# Mutating a minibinder against YedZ

The target was the sulfoxide reductase heme-binding subunit YedZ from Pseudonocardiaceae.

Target sequence: MKHSYRVSVDNDRCRRFGICADEAAQLFRLTPRGGLNYQRAVPADALEAAQAAVRSCPTLAISLEERR

Starting binder sequence: MSAEELLKRLIKIIKRNKETVRKAKKLAENSPPSEKYVSEVYEYEFILDRLSEIVVSKIKKGRLKKAEKILEIKIEVNKELDELVKEIKKEIKQ

Modelled complex:
Amino acid sequence: MKHSYRVSVDNDRCRRFGICADEAAQLFRLTPRGGLNYQRAVPADALEAAQAAVRSCPTLAISLEERR
Amino acid sequence: MSAEELLKRLIKIIKRNKETVRKAKKLAENSPPSEKYVSEVYEYEFILDRLSEIVVSKIKKGRLKKAEKILEIKIEVNKELDELVKEIKKEIKQ
Repeated sequence: MKHSYRVSVDNDRCRRFGICADEAAQLFRLTPRGGLNYQRAVPADALEAAQAAVRSCPTLAISLEERR
Repeated sequence: MSAEELLKRLIKIIKRNKETVRKAKKLAENSPPSEKYVSEVYEYEFILDRLSEIVVSKIKKGRLKKAEKILEIKIEVNKELDELVKEIKKEIKQ
């Protein structure tokens, strides 16, 4: 049985610093218009990067959930 | 940039941040216009403190380029707080 992980971003907390994109470029990308696009599903090979993005967000805007 | 140089820069920036936060708190807390300003100043303080923790963490892990980038973000956030200070001063004059 495999666990799956998902990320979510609280748009009200996120200040668009882009630290998450630097930590987890596979999952997060700043857009040309100043927004943030992100992939909700976290592949196994991106989990460590997702965790680093969560820890490095200064506004605590990113959540990482385990789903079964 | 070396870890020692980054730490010295961080210390200088922390000193600058604390001065700006202290000034902003005084203006916001002694201005009857808005709980909004007090809330914003404390939020900036939280963000600035968190950014310092992240810089230290990156330095400890040998991620010096990432630490430097986070330090630049810290500088920009302090500039935002400087602008808030100016805004509060203008509102008090009215």

All structures and binding outcomes described here were computed predictions, not measurements.

## The surface around target Phe17 and Pro58

The first mutant was Ile47Trp/Lys66Tyr/Lys69Tyr. On binder helix 2, Ile47 had rested against target Phe17 and Thr59; on helix 3, Lys66 and Lys69 had formed salt bridges with target Glu23 and Asp22, respectively. The predicted verdict on binding was much worse than for the starting design, which remained the running best. No reliable complex emerged, perhaps because of added bulk and lost charge pairing.

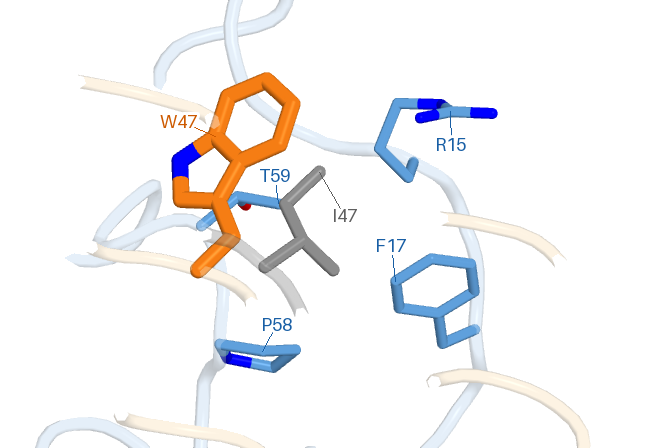
Ile47Trp near target Phe17 and Thr59, with the old side chain gray, the new one orange and target residues blue. Here and below, any dashes link polar atoms that lie close in one sampled model; a bond that most other predictions lack is treated as absent in the text.

Arg50Tyr/Ile70Trp replaced an arginine that had hydrogen-bonded to the backbone of target Arg55 and Cys57, and an isoleucine touching target Ile19. With these mutations in the binder, predicted affinity fell sharply. The binder could not be placed with confidence; either large ring may have fitted poorly.

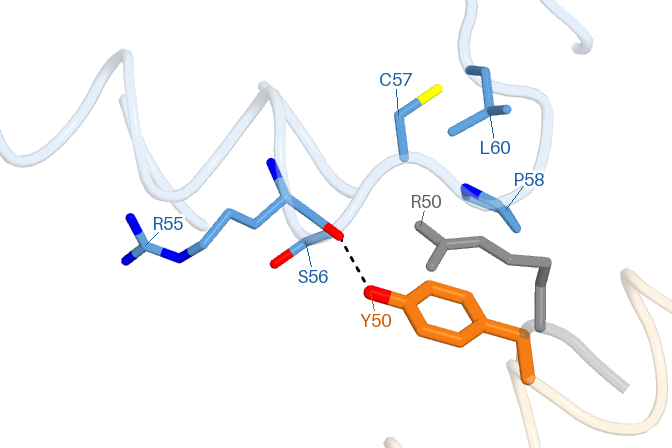
Arg50Tyr beside target Arg55, Cys57 and Pro58.

In Phe46His/Ile47Val/Lys58Gly, Ile47 changed along with Phe46, which had leaned on target Leu60, and Lys58, which had bonded to target Glu23 and Ser56. Benchmarked against the running best, this mutant ranked far lower for predicted binding. His46 and Gly58 made no lasting contact and Val47 only grazed the target. Binder Arg63 gained a salt bridge to target Glu23, apparently too little compensation.

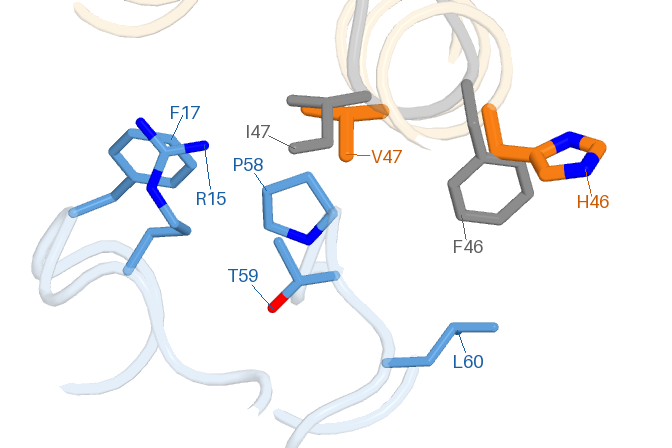
Ile47Val and Phe46His with target Phe17, Thr59 and Leu60.

Ile47Gly/Ile73Phe altered isoleucines that had both met target Phe17, with Ile73 also reaching target Ile19. The pair rendered the modelled binder much less sticky. No dependable pose was found, but glycine may have left a gap and loosened the helix, or phenylalanine may have crowded its neighbours.

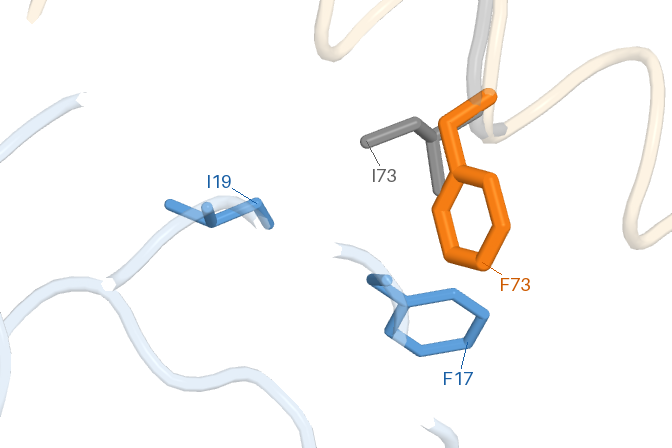
Ile73Phe laid onto the earlier design's pose, near target Phe17 and Ile19.

Glu43Arg/Arg50Glu reversed the charges of Glu43, which had no stable target partner, and Arg50, which had bonded to the target backbone. As a variant of the running best, it was predicted to be a far weaker binder. Arg43 found no partner, while Glu50 kept only the contact with target Pro58. A carboxylate cannot donate hydrogen bonds to backbone carbonyls, which plausibly contributed.

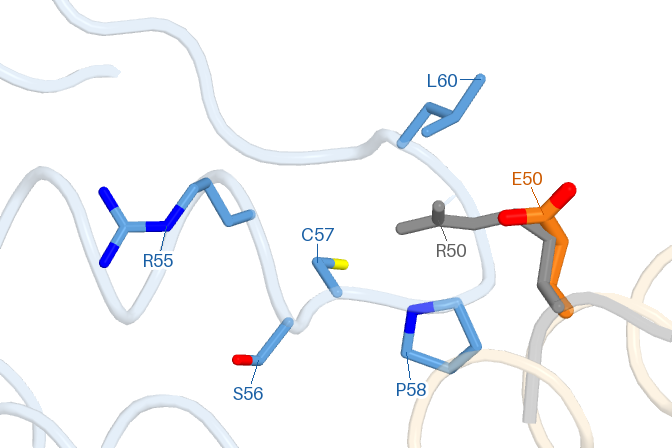
Arg50Glu beside target Arg55, Cys57 and Pro58.

Phe46Tyr/Lys69Arg changed the binder's contacts with target Leu60 and Asp22, respectively. The mutant was expected to associate less readily than the running best. Arg69 preserved the salt bridge, but Tyr46 merely brushed target Pro58 and Leu60, and binder Arg50 lost its bond to target Cys57. The cost therefore seemed to lie along helix 2, although neither mutation was tested alone.

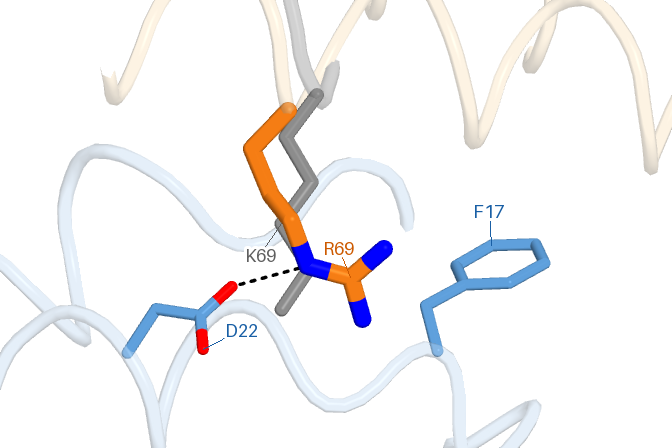
Lys69Arg with target Phe17 and Asp22.

Next came Phe46Pro/Lys58Glu/Lys61Arg. Phe46 had touched target Leu60, Lys58 had paired with target Glu23, and Lys61 had sat near the similarly charged target Arg55. The computed verdict was that binding worsened. Pro46 lost contact, Glu58 faced the negative target Glu23, and Arg61 stayed near target Arg55. Binder Arg63 picked up target Glu23, while binder Arg50 lost its bond to target Cys57. Repulsion and proline's tendency to distort helices were both plausible causes.

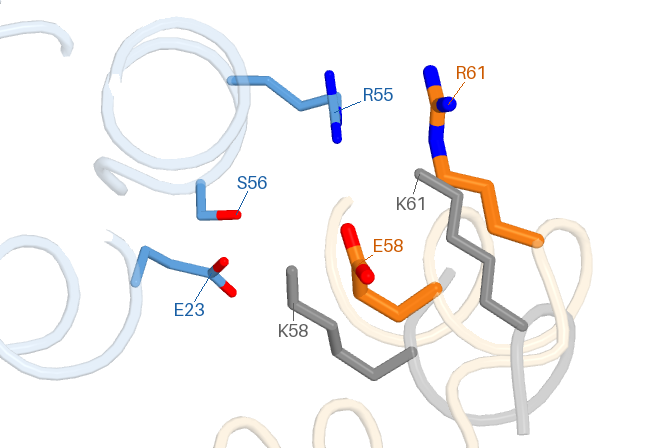
Lys58Glu and Lys61Arg with target Glu23, Arg55 and Ser56.

Phe46Asn/Ile47Phe replaced the neighbours that had covered target Leu60, Phe17 and Thr59. Putting it into the binder lowered predicted affinity steeply. Without a trustworthy pose, contacts offered no explanation, though position 47 may have had little room for a ring.

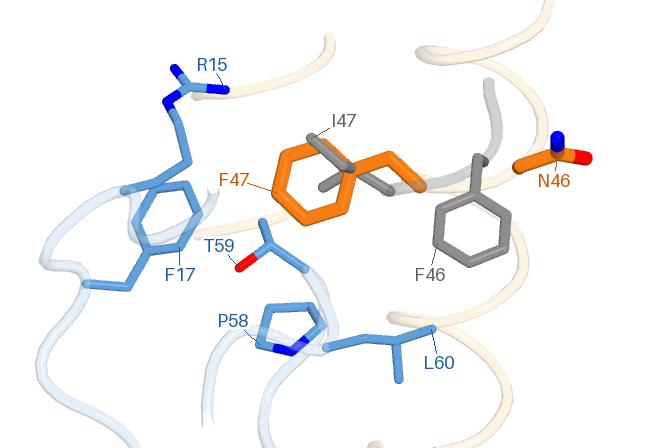
Ile47Phe and Phe46Asn near target Phe17, Thr59 and Leu60.

Ile47Thr/Arg50Asn/Ser52Gly changed the isoleucine against target Phe17 and Thr59, the backbone-binding arginine, and a serine with no consistent target contact. Compared with the running best, it ranked higher for predicted binding, and all three mutations were carried forward. Thr47 kept the isoleucine's partners, Asn50 touched target Pro58 and hydrogen-bonded to its backbone, and Gly52 stayed unengaged. Binder Glu43 and Arg63 gained salt bridges to target Arg13 and Glu23, respectively. Shorter polar side chains may have let the helix seat better, but no single mutation could be credited.

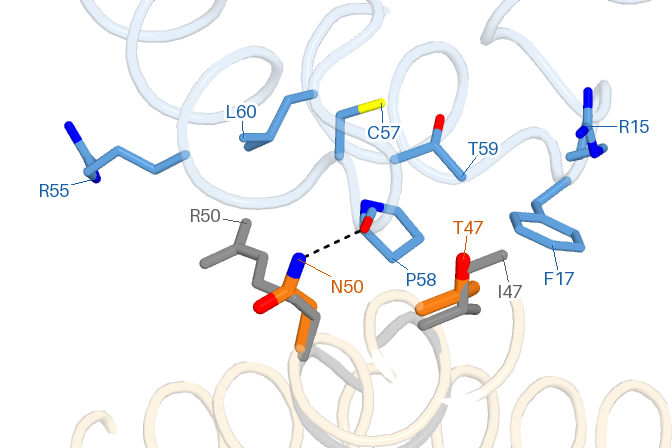
Arg50Asn and Ile47Thr with target Phe17, Pro58 and Thr59.

Phe46Met/Lys66Leu removed the ring on target Leu60 and a salt bridge to target Glu23. It made the modelled binder stickier and became the running best. Met46 lay against target Thr59 and Leu66 against target Asp22, while binder Thr47 lost touch with target Phe17. Flexible methionine may have suited this surface, and Lys66 was perhaps dispensable because binder Lys58 and Arg63 already paired with target Glu23.

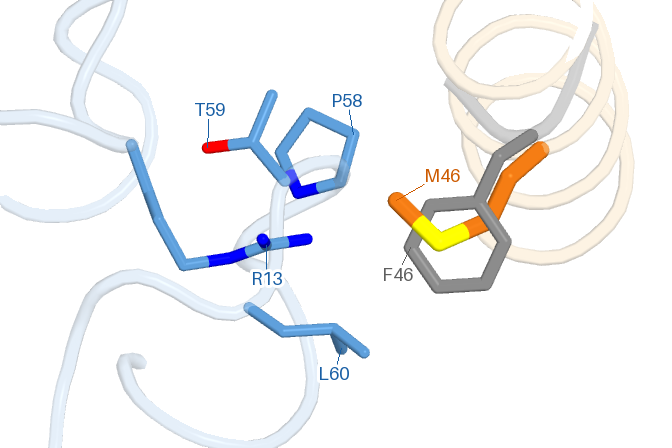
Phe46Met among target Arg13, Pro58, Thr59 and Leu60.

## Target Ser56 and the basic patch at Arg13 and Arg15

Lys23Arg/Ile54Leu combined a helix 1 position outside the interface with one resting on target Ser56 and Pro58. This variant was predicted to be about as effective a binder as the running best, and was not kept. Arg23 remained out of contact, Leu54 kept the same partners, and binder Thr47 regained target Phe17. Position 54 apparently accepted either aliphatic shape.

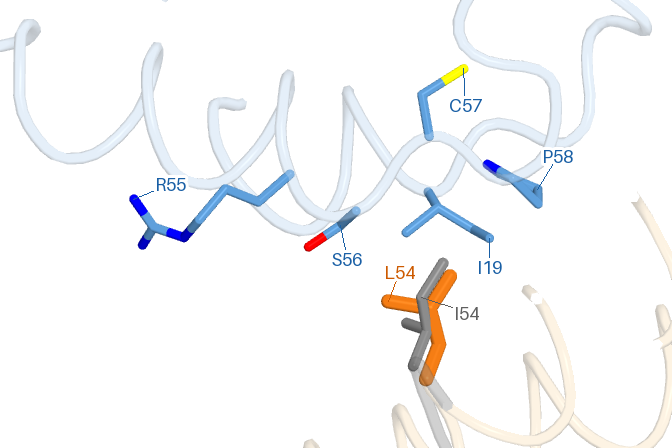
Ile54Leu beside target Ser56 and Pro58.

Lys23Arg/Glu43Phe repeated the helix 1 mutation and replaced the glutamate paired with target Arg13. The mutant was expected to associate about as readily as the running best, which stayed in place. Arg23 again had no target partner, but Phe43 lay across target Arg13, Arg15 and Thr59. That packing may have offset the lost salt bridge.

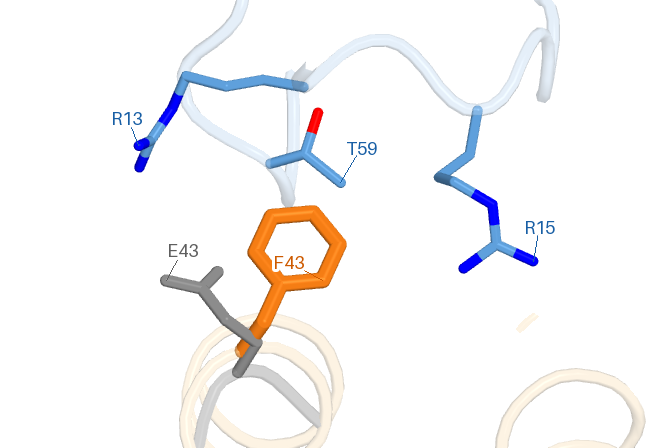
Glu43Phe with target Arg13, Arg15 and Thr59.

In Tyr44Phe/Leu51His/Glu80Asn, the old tyrosine had skimmed target Arg15, the leucine had pressed on target Pro58, and the helix 3 glutamate had formed a salt bridge with target Arg15. The verdict was a large drop in predicted binding. No convincing pose remained; a polar ring against the proline or the missing negative charge could have been responsible.

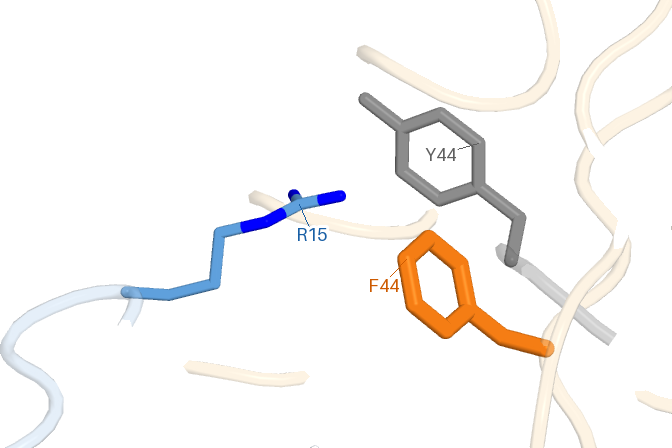
Tyr44Phe laid onto the earlier design's pose, beside target Arg15.

## Target Asp22 and Glu23 and the wider interface

Lys58Arg/Lys69Tyr changed the lysines paired with target Glu23 and Asp22, respectively. With these mutations introduced, computed affinity fell greatly. Arg58 retained the bonds to target Glu23 and Ser56, whereas Tyr69 left target Asp22 and hydrogen-bonded to the backbone of target Phe17. Binder Arg63 switched from target Glu23 to Asp22, and binder Ile73 lost target Ile19. This rearrangement seemingly outweighed any relief from binder Lys61 no longer lying near target Arg55.

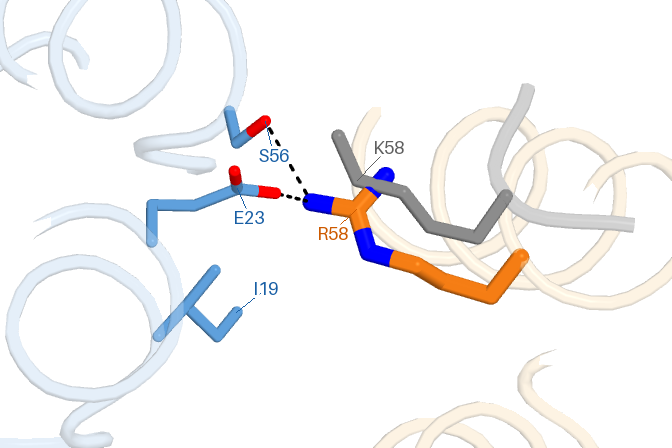
Lys58Arg with target Ile19, Glu23 and Ser56.

Glu43Phe/Leu64Ile again removed the salt bridge to target Arg13, and changed a helix 3 leucine that had no regular target contact. Set against the running best, it ranked about equally for predicted binding and was not adopted. Phe43 again covered target Arg13, Arg15 and Thr59, Ile64 stayed unengaged, and binder Thr47 recovered target Phe17. This supported the idea of an even trade at position 43.

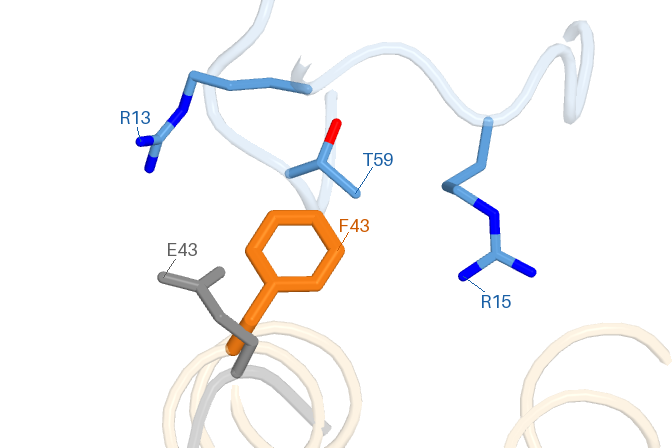
Glu43Phe near target Arg13, Arg15 and Thr59.

Asn50Met/Lys58Ile replaced the asparagine bonded to the backbone of target Pro58 and the lysine bonded to target Glu23 and Ser56. The pair left the binder far less sticky in the prediction. The complex was too uncertain to interpret, but neither hydrocarbon-rich side chain could have supplied those polar bonds, a likely cost.

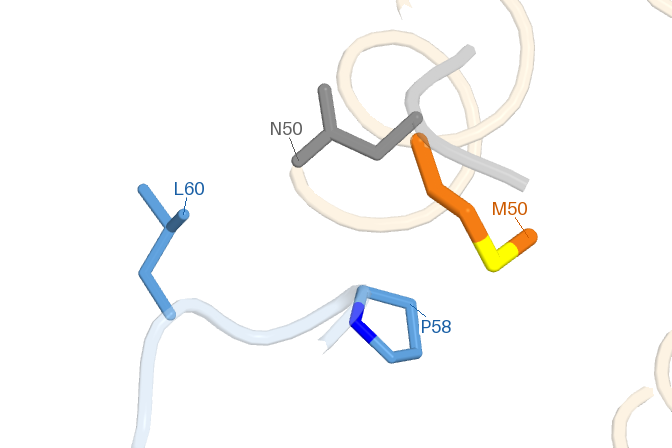
Asn50Met beside target Pro58 and Leu60.

Leu51Asp/Lys61Tyr/Leu66Phe altered the leucines on target Pro58 and Asp22 and the lysine near target Arg55. As a variant of the running best, it was predicted to be a much weaker binder. It yielded no credible pose. Burying a charge against the proline was a plausible penalty, although the new rings could also have interfered.

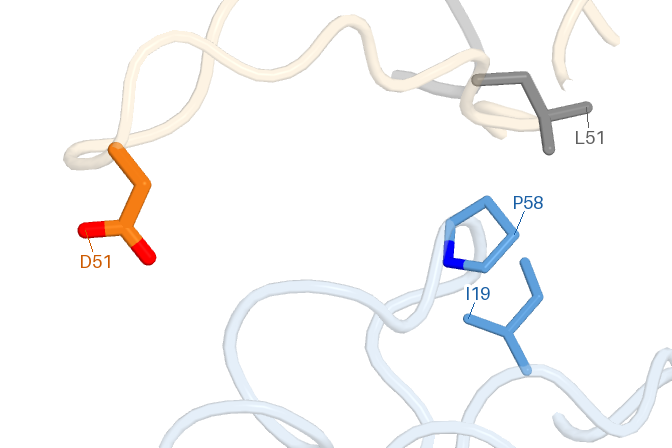
Leu51Asp laid onto the earlier design's pose, near target Ile19 and Pro58.

## The whole interface

The best design overall carried Phe46Met/Ile47Thr/Arg50Asn/Ser52Gly/Lys66Leu. It ranked far above the start for predicted binding, and its interface was modelled with confidence.

Final binder sequence: MSAEELLKRLIKIIKRNKETVRKAKKLAENSPPSEKYVSEVYEYEMTLDNLGEIVVSKIKKGRLKLAEKILEIKIEVNKELDELVKEIKKEIKQ

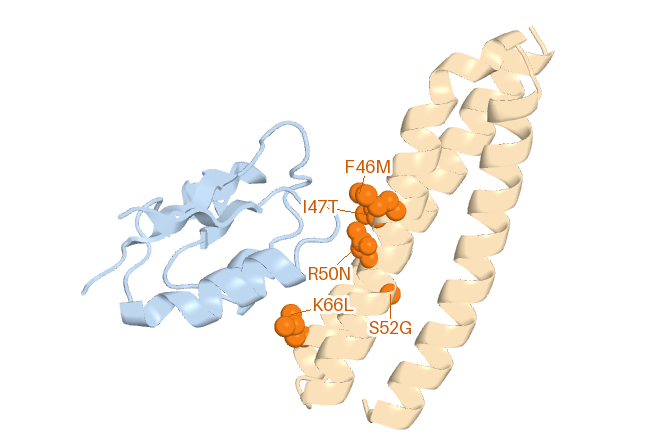
The final complex, with the target pale blue, the binder pale orange and side chains that differ from the start as orange spheres.

The predictions favored an aliphatic centre, with binder Leu51 and Ile54 (or leucine) on target Pro58, and binder Ile70, Ile73 and Val77 over target Ile19 and Phe17. Beside it, they favored binder Met46 and Thr47 against target Thr59, Asn50 bonding to the target backbone, and Leu66 against target Asp22, although these arrived in groups.

Around that centre, they favored complementary charges: binder Lys58 and Arg63 for target Glu23, Lys69 for target Asp22, Glu80 for target Arg15, and Glu43 for target Arg13, where phenylalanine served about as well.

The changes to avoid, each judged only alongside other mutations, were aromatic rings at binder positions 47, 50, 66, 69, 70 and 73, polar or charged residues at 51, glutamate or methionine at 50, and loss of the positive charge at 58 or 69.